Designing a nanobody against SprT

The target is protein SprT from Gammaproteobacteria: MNTLIQPINTEQQAEVRQETQRYIALAGELLDREFAPIEVKFDLSGTTAGMFKFDGERSLIRYNPWIFAKYYEENLHDTVPHEVAHYIVHSIKGNRRLKPHGREWQSLMQAFGANPSATFKLDLEGIPQRKQRTHDYHCGCRSHEVSTTRHHRMQRGATYLCRYCNGPLKYRGEQGASEVG

The starting nanobody, numbered sequentially along its chain, is: QVQLQESGGGTVQPGGSLKLSCSAAPELDLSSYAAGWFRQAPGQEREFVAGIEPLLGLAYYADSVKGRFTISRDNAMNAVYLQMNSVKAEDTAVYYCAASKNILGLRNPERILYWGQGTQVTVSS

Predicted complex (target, then binder):
């Protein structure tokens, strides 16, 4: 459960939709062409901030509302034009085997006044994602958090020793997956 | 100083073909500009013919030449070309190479940053 970061609210979602449309309109002006408005959803989770999709008939942009909540201004100014640039290149070039962040995409990002880097380093603390469960063991001197894989080996008879006291690890309980924060 | 230099003008028969070239001085990198062609017939205003924009390399044409003329750019040669096919008498004009910041500026003669000197194209039997 993510109790530290809430997803962007309705007002923020409206601003992200508006900014998406603003970049589409800007591309239209720059290229003297009309581009249709695009459907926007806030249904991404995990480590990806945004995604452009085309399913053969419809174009769609999906945003991660938790990543936007944590890094609102950065995503508004970088992720939004990033996905719009994919939409614009796709609208003009179609499904040709272009590099996703090739010359066409980079030219649009620069014209948008946005960062053309494909790499975006994020601290994902507090963002909902699946966590590996850990299992609590104790050796007599300290606690050990043991992966589920190693825990199952121990339940089947494997013995692990503490590196510090050489005592065998004994099971105390399960630590559920949790958000960092 | 001359920044854009046209060549390739001349006389051509109706239905024929002609290729115009425009070379930019080394200090003017055409790949960073919208570049294209205007034309002016006697007694007429200078009108947009064709342009190519710098972001995606998209080509744009006046309705009167669409399907007959093709614009292209060679960034290595710092040049833009106009291939004129199926020419008509109404294509007779002085053709000017032009460059502007973007395609919208290219469609507006007042926004043109660089003009060539012009080359005459005459379509006659």

All structures and effects described here are a model's predictions, plausible but unverified by measurement.

The first round tries p.Tyr60Trp in the binder's CDR2, where tyrosine hydrogen-bonds to the backbone of the target's Leu31. Predicted binding verdict: worsened. The model finds no reliable pose for the variant. Tryptophan is bulkier and lacks the hydroxyl that probably makes this bond.

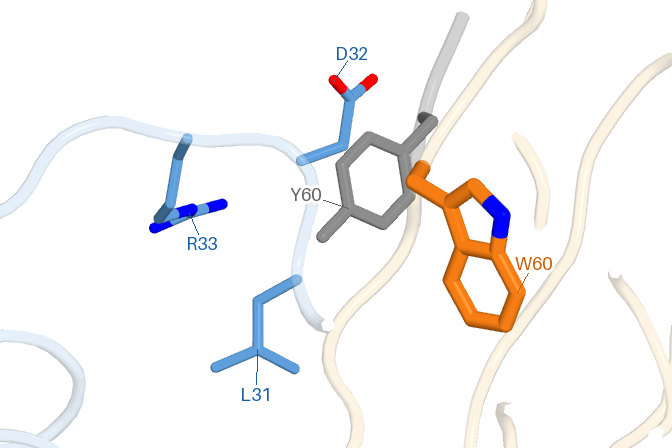
The p.Tyr60Trp site, with the old side chain in gray, the new one in orange, and target Leu31, Asp32 and Arg33 in blue. Only one of the repeated predictions is pictured each time, with dashes for its possible hydrogen bonds; the text counts only contacts that most of the models share.

Next comes p.Leu104Tyr in CDR3, replacing a leucine that rests against the target's Asp32. The variant's predicted grip is looser than before. Its placement is uncertain, but a large neutral ring may be a poor partner for this acidic spot.

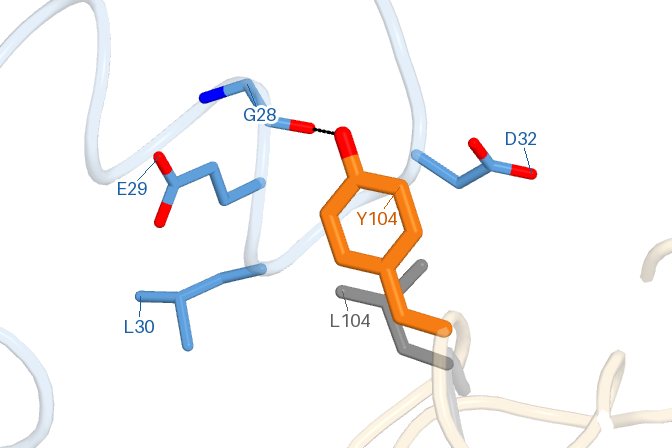
The p.Leu104Tyr site near target Glu29, Leu30 and Asp32.

Also in CDR3, p.Arg107Trp replaces an arginine that forms a salt bridge with target Asp32. Applied to this binder, it yields a looser predicted binder of the target. No convincing pose emerges, and losing the charge pair is the likely cost.

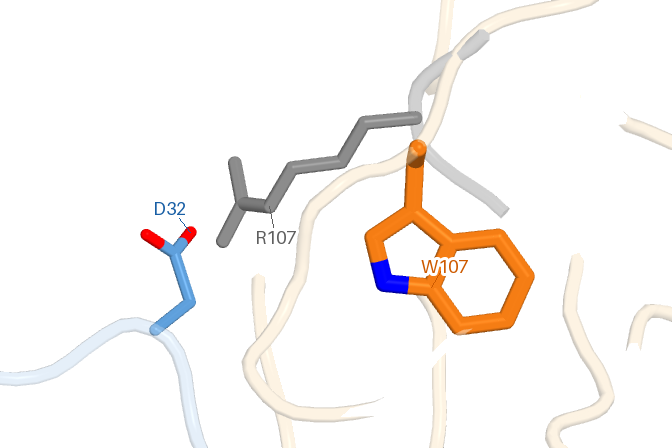
The p.Arg107Trp variant laid onto the earlier design's pose, beside target Asp32.

With p.Leu104Arg, the leucine against target Asp32 gives way to a positive side chain. Toward the target, this variant is predicted to be the stronger binder, and it becomes the current lead. Arginine keeps the Asp32 contact, adds a salt bridge to it and reaches target Glu29. Its charge probably suits these two acidic neighbors.

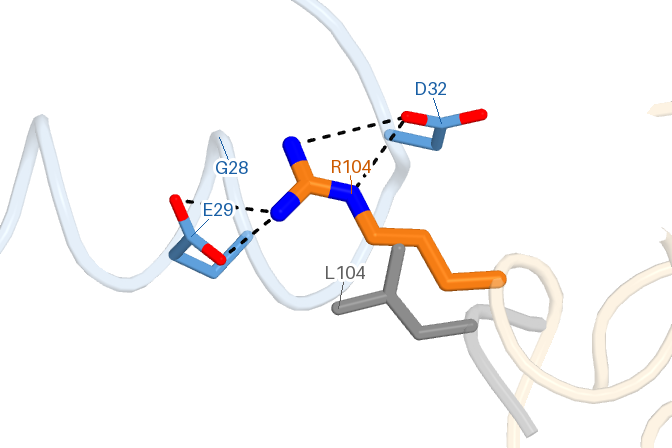
The p.Leu104Arg site with target Gly28, Glu29 and Asp32.

Back in CDR2, p.Leu58Phe enlarges a leucine that sits against the target's Ile92. Predicted binding verdict: much worse. The model cannot place the variant with confidence, so a poor fit for the rigid ring is only a guess.

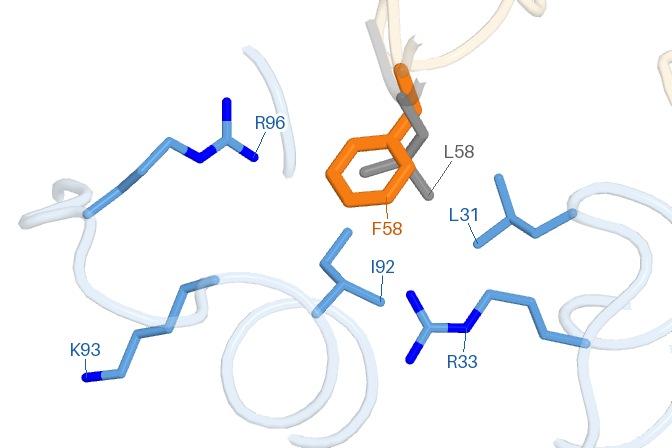
The p.Leu58Phe site among target Leu31, Arg33, Ile92, Lys93 and Arg96.

Nearby, p.Leu56Phe changes a residue that touches target Leu31, Glu104 and Leu108 and makes a backbone hydrogen bond with Lys93. The modelled grip is about as tight as before, so leucine stays. Phenylalanine also reaches target Ile88, Val89 and Ile92, but the hydrogen bond disappears. Touching more residues brings no evident benefit here.

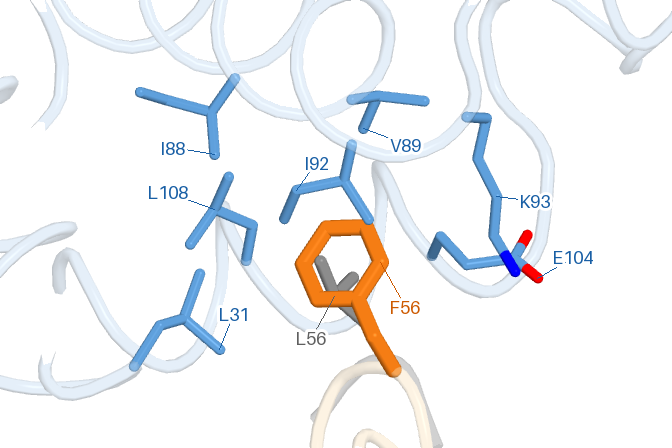
The p.Leu56Phe site with target Leu31, Ile88, Val89, Ile92, Glu104 and Leu108.

The mutation p.Pro109Gly affects a CDR3 residue with no lasting target contact. It yields a tighter predicted binder and joins the current lead. Glycine makes no steady contact either, but binder Tyr60 now touches target Arg33, while binder Arg104 loses touch with Glu29. Removing proline's backbone constraint may let the loop settle differently, though the contacts alone don't explain the gain.

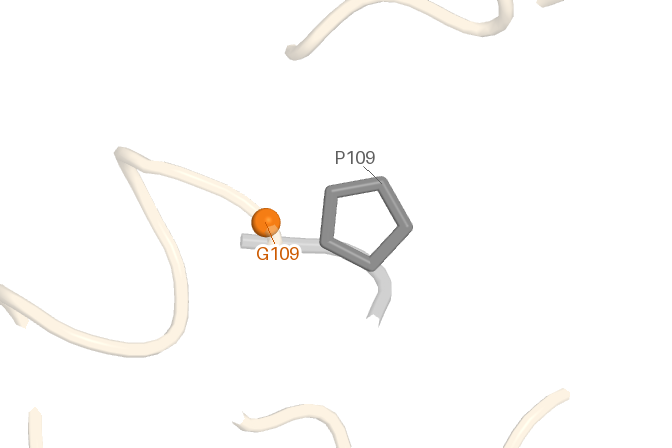
The p.Pro109Gly site, with no target residue close enough to draw.

The next round, p.Arg104Asn, replaces the arginine that lies against target Asp32 and pairs with its charge. Built from the current lead, the variant is predicted to be the weaker binder. Asparagine hydrogen-bonds to the backbone of target Glu29 instead. Elsewhere, binder Leu56 regains its backbone bond with Lys93, and binder Tyr60 loses contact with Arg33. A short, neutral side chain seems a poor substitute for a long, positive one.

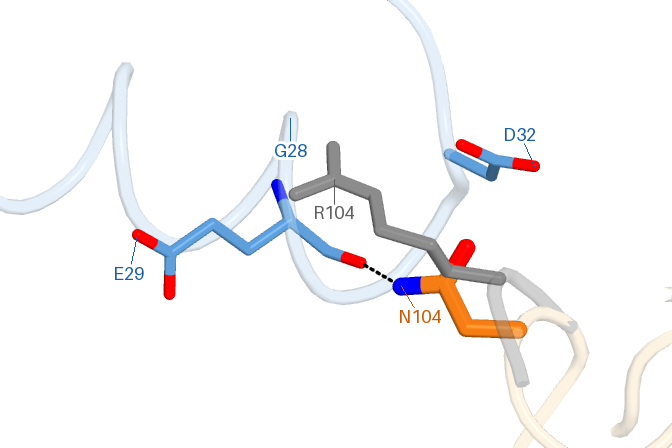
The p.Arg104Asn site with target Gly28, Glu29 and Asp32.

In CDR2, p.Leu55Ile reshapes a side chain that touches target Leu30, Leu31 and Ala111. Predicted binding verdict: improved, and the mutation is kept. Isoleucine retains those contacts, adds target Ser107 and Leu108, and makes a backbone hydrogen bond with Ser107. It is the same size as leucine but branches closer to the backbone, which may fit this largely hydrophobic helical surface better.

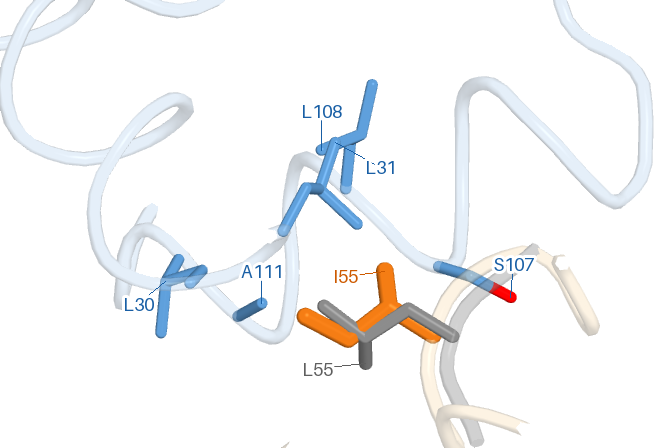
The p.Leu55Ile site with target Leu30, Leu31, Ser107, Leu108 and Ala111.

Now p.Leu56Phe returns on the updated lead, where leucine touches target Leu31, Glu104 and Leu108. The predicted grip is looser than before. The ring again reaches target Ile88, Val89 and Ile92, but leaves Leu108. Binder Asn102 gains contact with target Leu30, while binder Ile55 loses Ala111. The ring may be unsettling its new neighbor, a reminder that a mutation's effect can depend on its background.

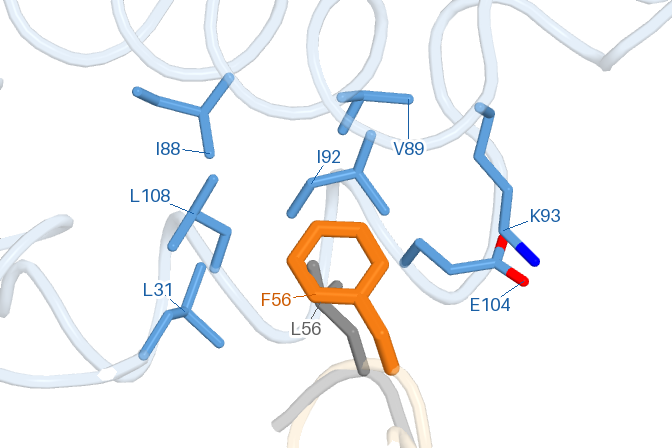
The p.Leu56Phe site beside target Leu31, Ile88, Val89, Ile92, Glu104 and Leu108.

In CDR3, p.Arg111Gly removes a side chain with no steady hold on the target. It yields a binder predicted to be about equivalent to the current lead and is not kept. Glycine makes no lasting contact either, so this arginine appears to contribute little.

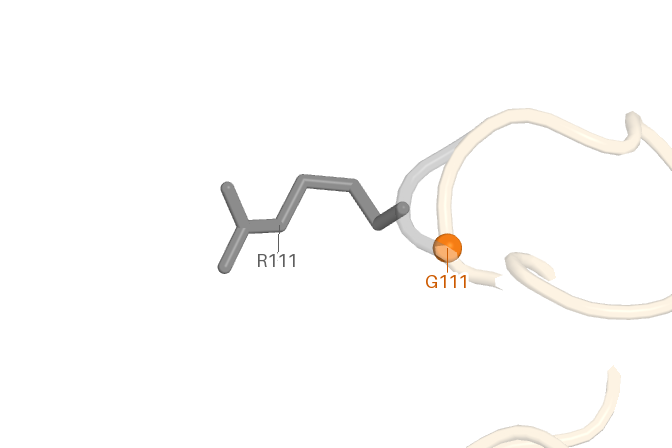
The p.Arg111Gly site, with no target residue within drawing range.

The mutation p.Ile103Trp enlarges the CDR3 residue that leans on target Leu31. This variant is predicted to be the weaker binder by a wide margin. Tryptophan touches target Asp32 instead of Leu31. It is probably too large for isoleucine's place, and trades a hydrophobic partner for a charged one.

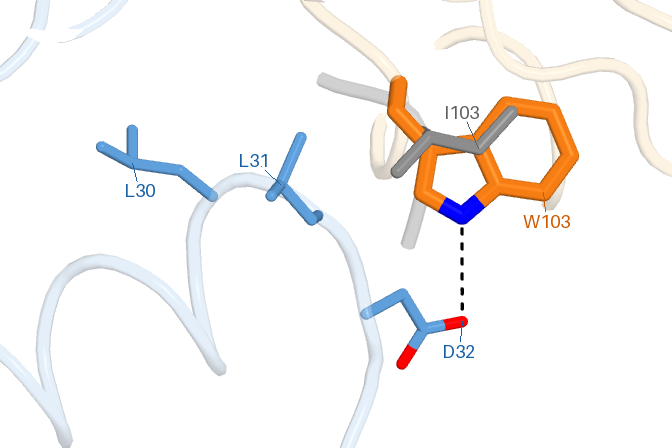
The p.Ile103Trp site with target Leu30, Leu31 and Asp32.

Over in CDR1, p.Leu28Ile alters a residue with no consistent target contact. Predicted binding verdict: steady, so leucine stays. Isoleucine doesn't engage the target either, which fits a conservative swap outside the interface.

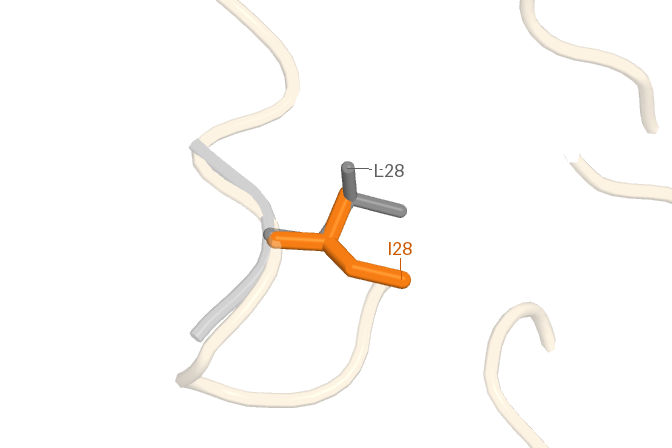
The p.Leu28Ile site, with no target residue near enough to show.

With p.Gly57Asp, a charge enters CDR2 at a position that has no regular contact with the target. The modelled grip is essentially no tighter or looser than before, and glycine is retained. Aspartate does form a salt bridge with target Arg103. The cost of drawing both charges away from water may cancel the benefit.

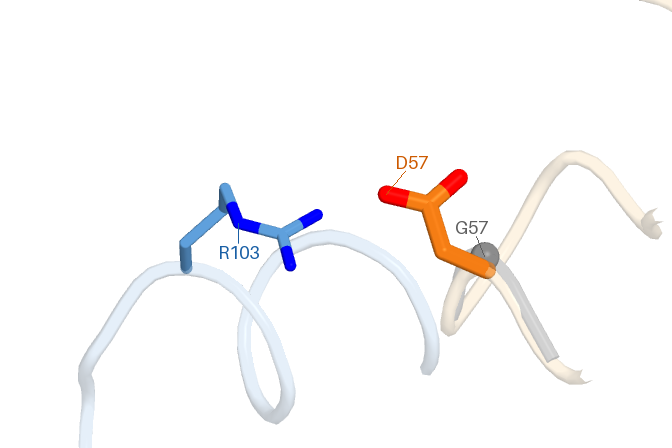
The p.Gly57Asp site with target Arg103.

The mutation p.Tyr60Thr shortens a residue that now hydrogen-bonds to both target Arg33 and the backbone of Leu31. It yields a looser predicted binder. Threonine has a hydroxyl too, but makes no steady contact. Together with the tryptophan result, this suggests that the position needs a hydroxyl held at tyrosine's reach.

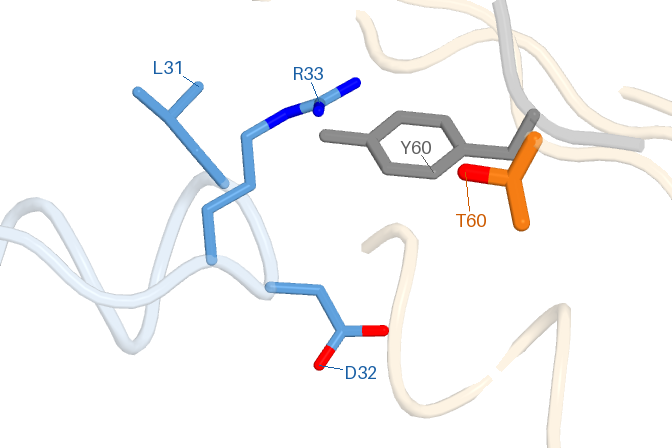
The p.Tyr60Thr site with target Leu31, Asp32 and Arg33.

Then p.Leu58Thr puts a small polar residue in place of the leucine against target Ile92. Toward the target, the variant is predicted to be by far the weaker binder. No dependable pose is found. Since phenylalanine also fares badly, the site probably needs leucine's shape as well as its hydrophobicity.

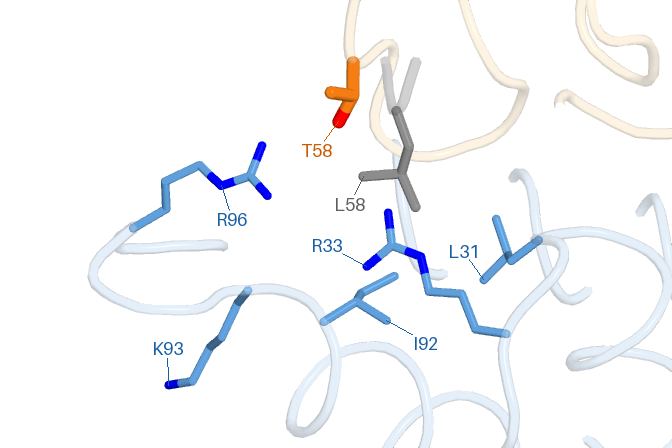
The p.Leu58Thr site among target Leu31, Arg33, Ile92, Lys93 and Arg96.

The mutation p.Arg104Leu restores the starting residue where arginine now lies against target Glu29 and Asp32. Predicted binding verdict: sharply worsened. Leucine only grazes Asp32. Although arginine's salt bridge is not seen in the current lead, its length and charge still appear to matter.

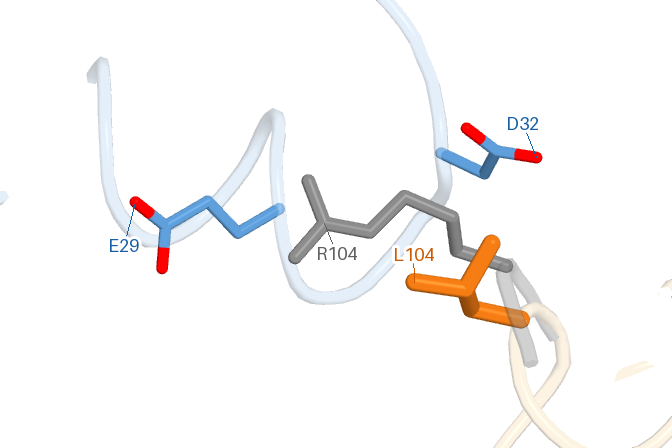
The p.Arg104Leu site with target Glu29 and Asp32.

The best design overall carries p.Leu55Ile/p.Leu104Arg/p.Pro109Gly. It is predicted to bind far better than the starting nanobody, with moderate confidence in the modelled interface.

Its sequence is: QVQLQESGGGTVQPGGSLKLSCSAAPELDLSSYAAGWFRQAPGQEREFVAGIEPILGLAYYADSVKGRFTISRDNAMNAVYLQMNSVKAEDTAVYYCAASKNIRGLRNGERILYWGQGTQVTVSS

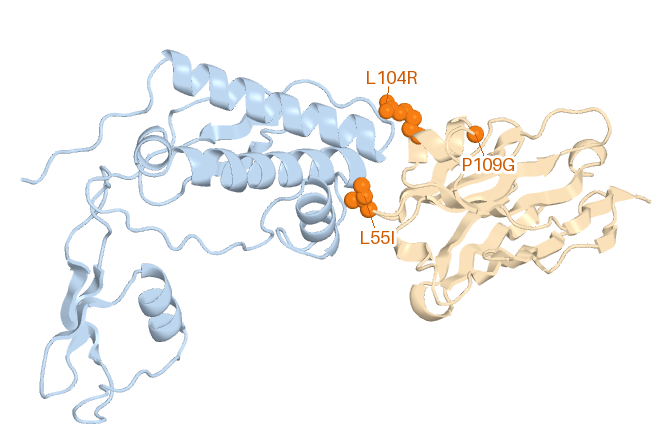
The whole final complex, with the target in pale blue, the binder in pale orange, and side chains that differ from the start as orange spheres.

For SprT, the predictions favor medium-sized aliphatic side chains against its hydrophobic helical patch. Binder Ile55 covers target Leu30, Leu31, Ser107, Leu108 and Ala111, and binder Leu58 meets target Ile92. Binder Leu56 and Ile103 close in on target Leu31, which Glu53 also touches.

At the polar edge, they favor arginines at binder positions 104 and 107, both facing target Asp32, and tyrosine at 60 to hydrogen-bond with target Arg33 and the Leu31 backbone. Glycine is preferred over proline at binder position 109, perhaps for its flexibility.

The changes to avoid, by these predictions, are aromatic rings at binder positions 56, 58 and 103, a small polar residue at 58, replacing Tyr60, and neutral side chains at 104 or 107. An extra contact or salt bridge is not enough by itself to improve predicted binding.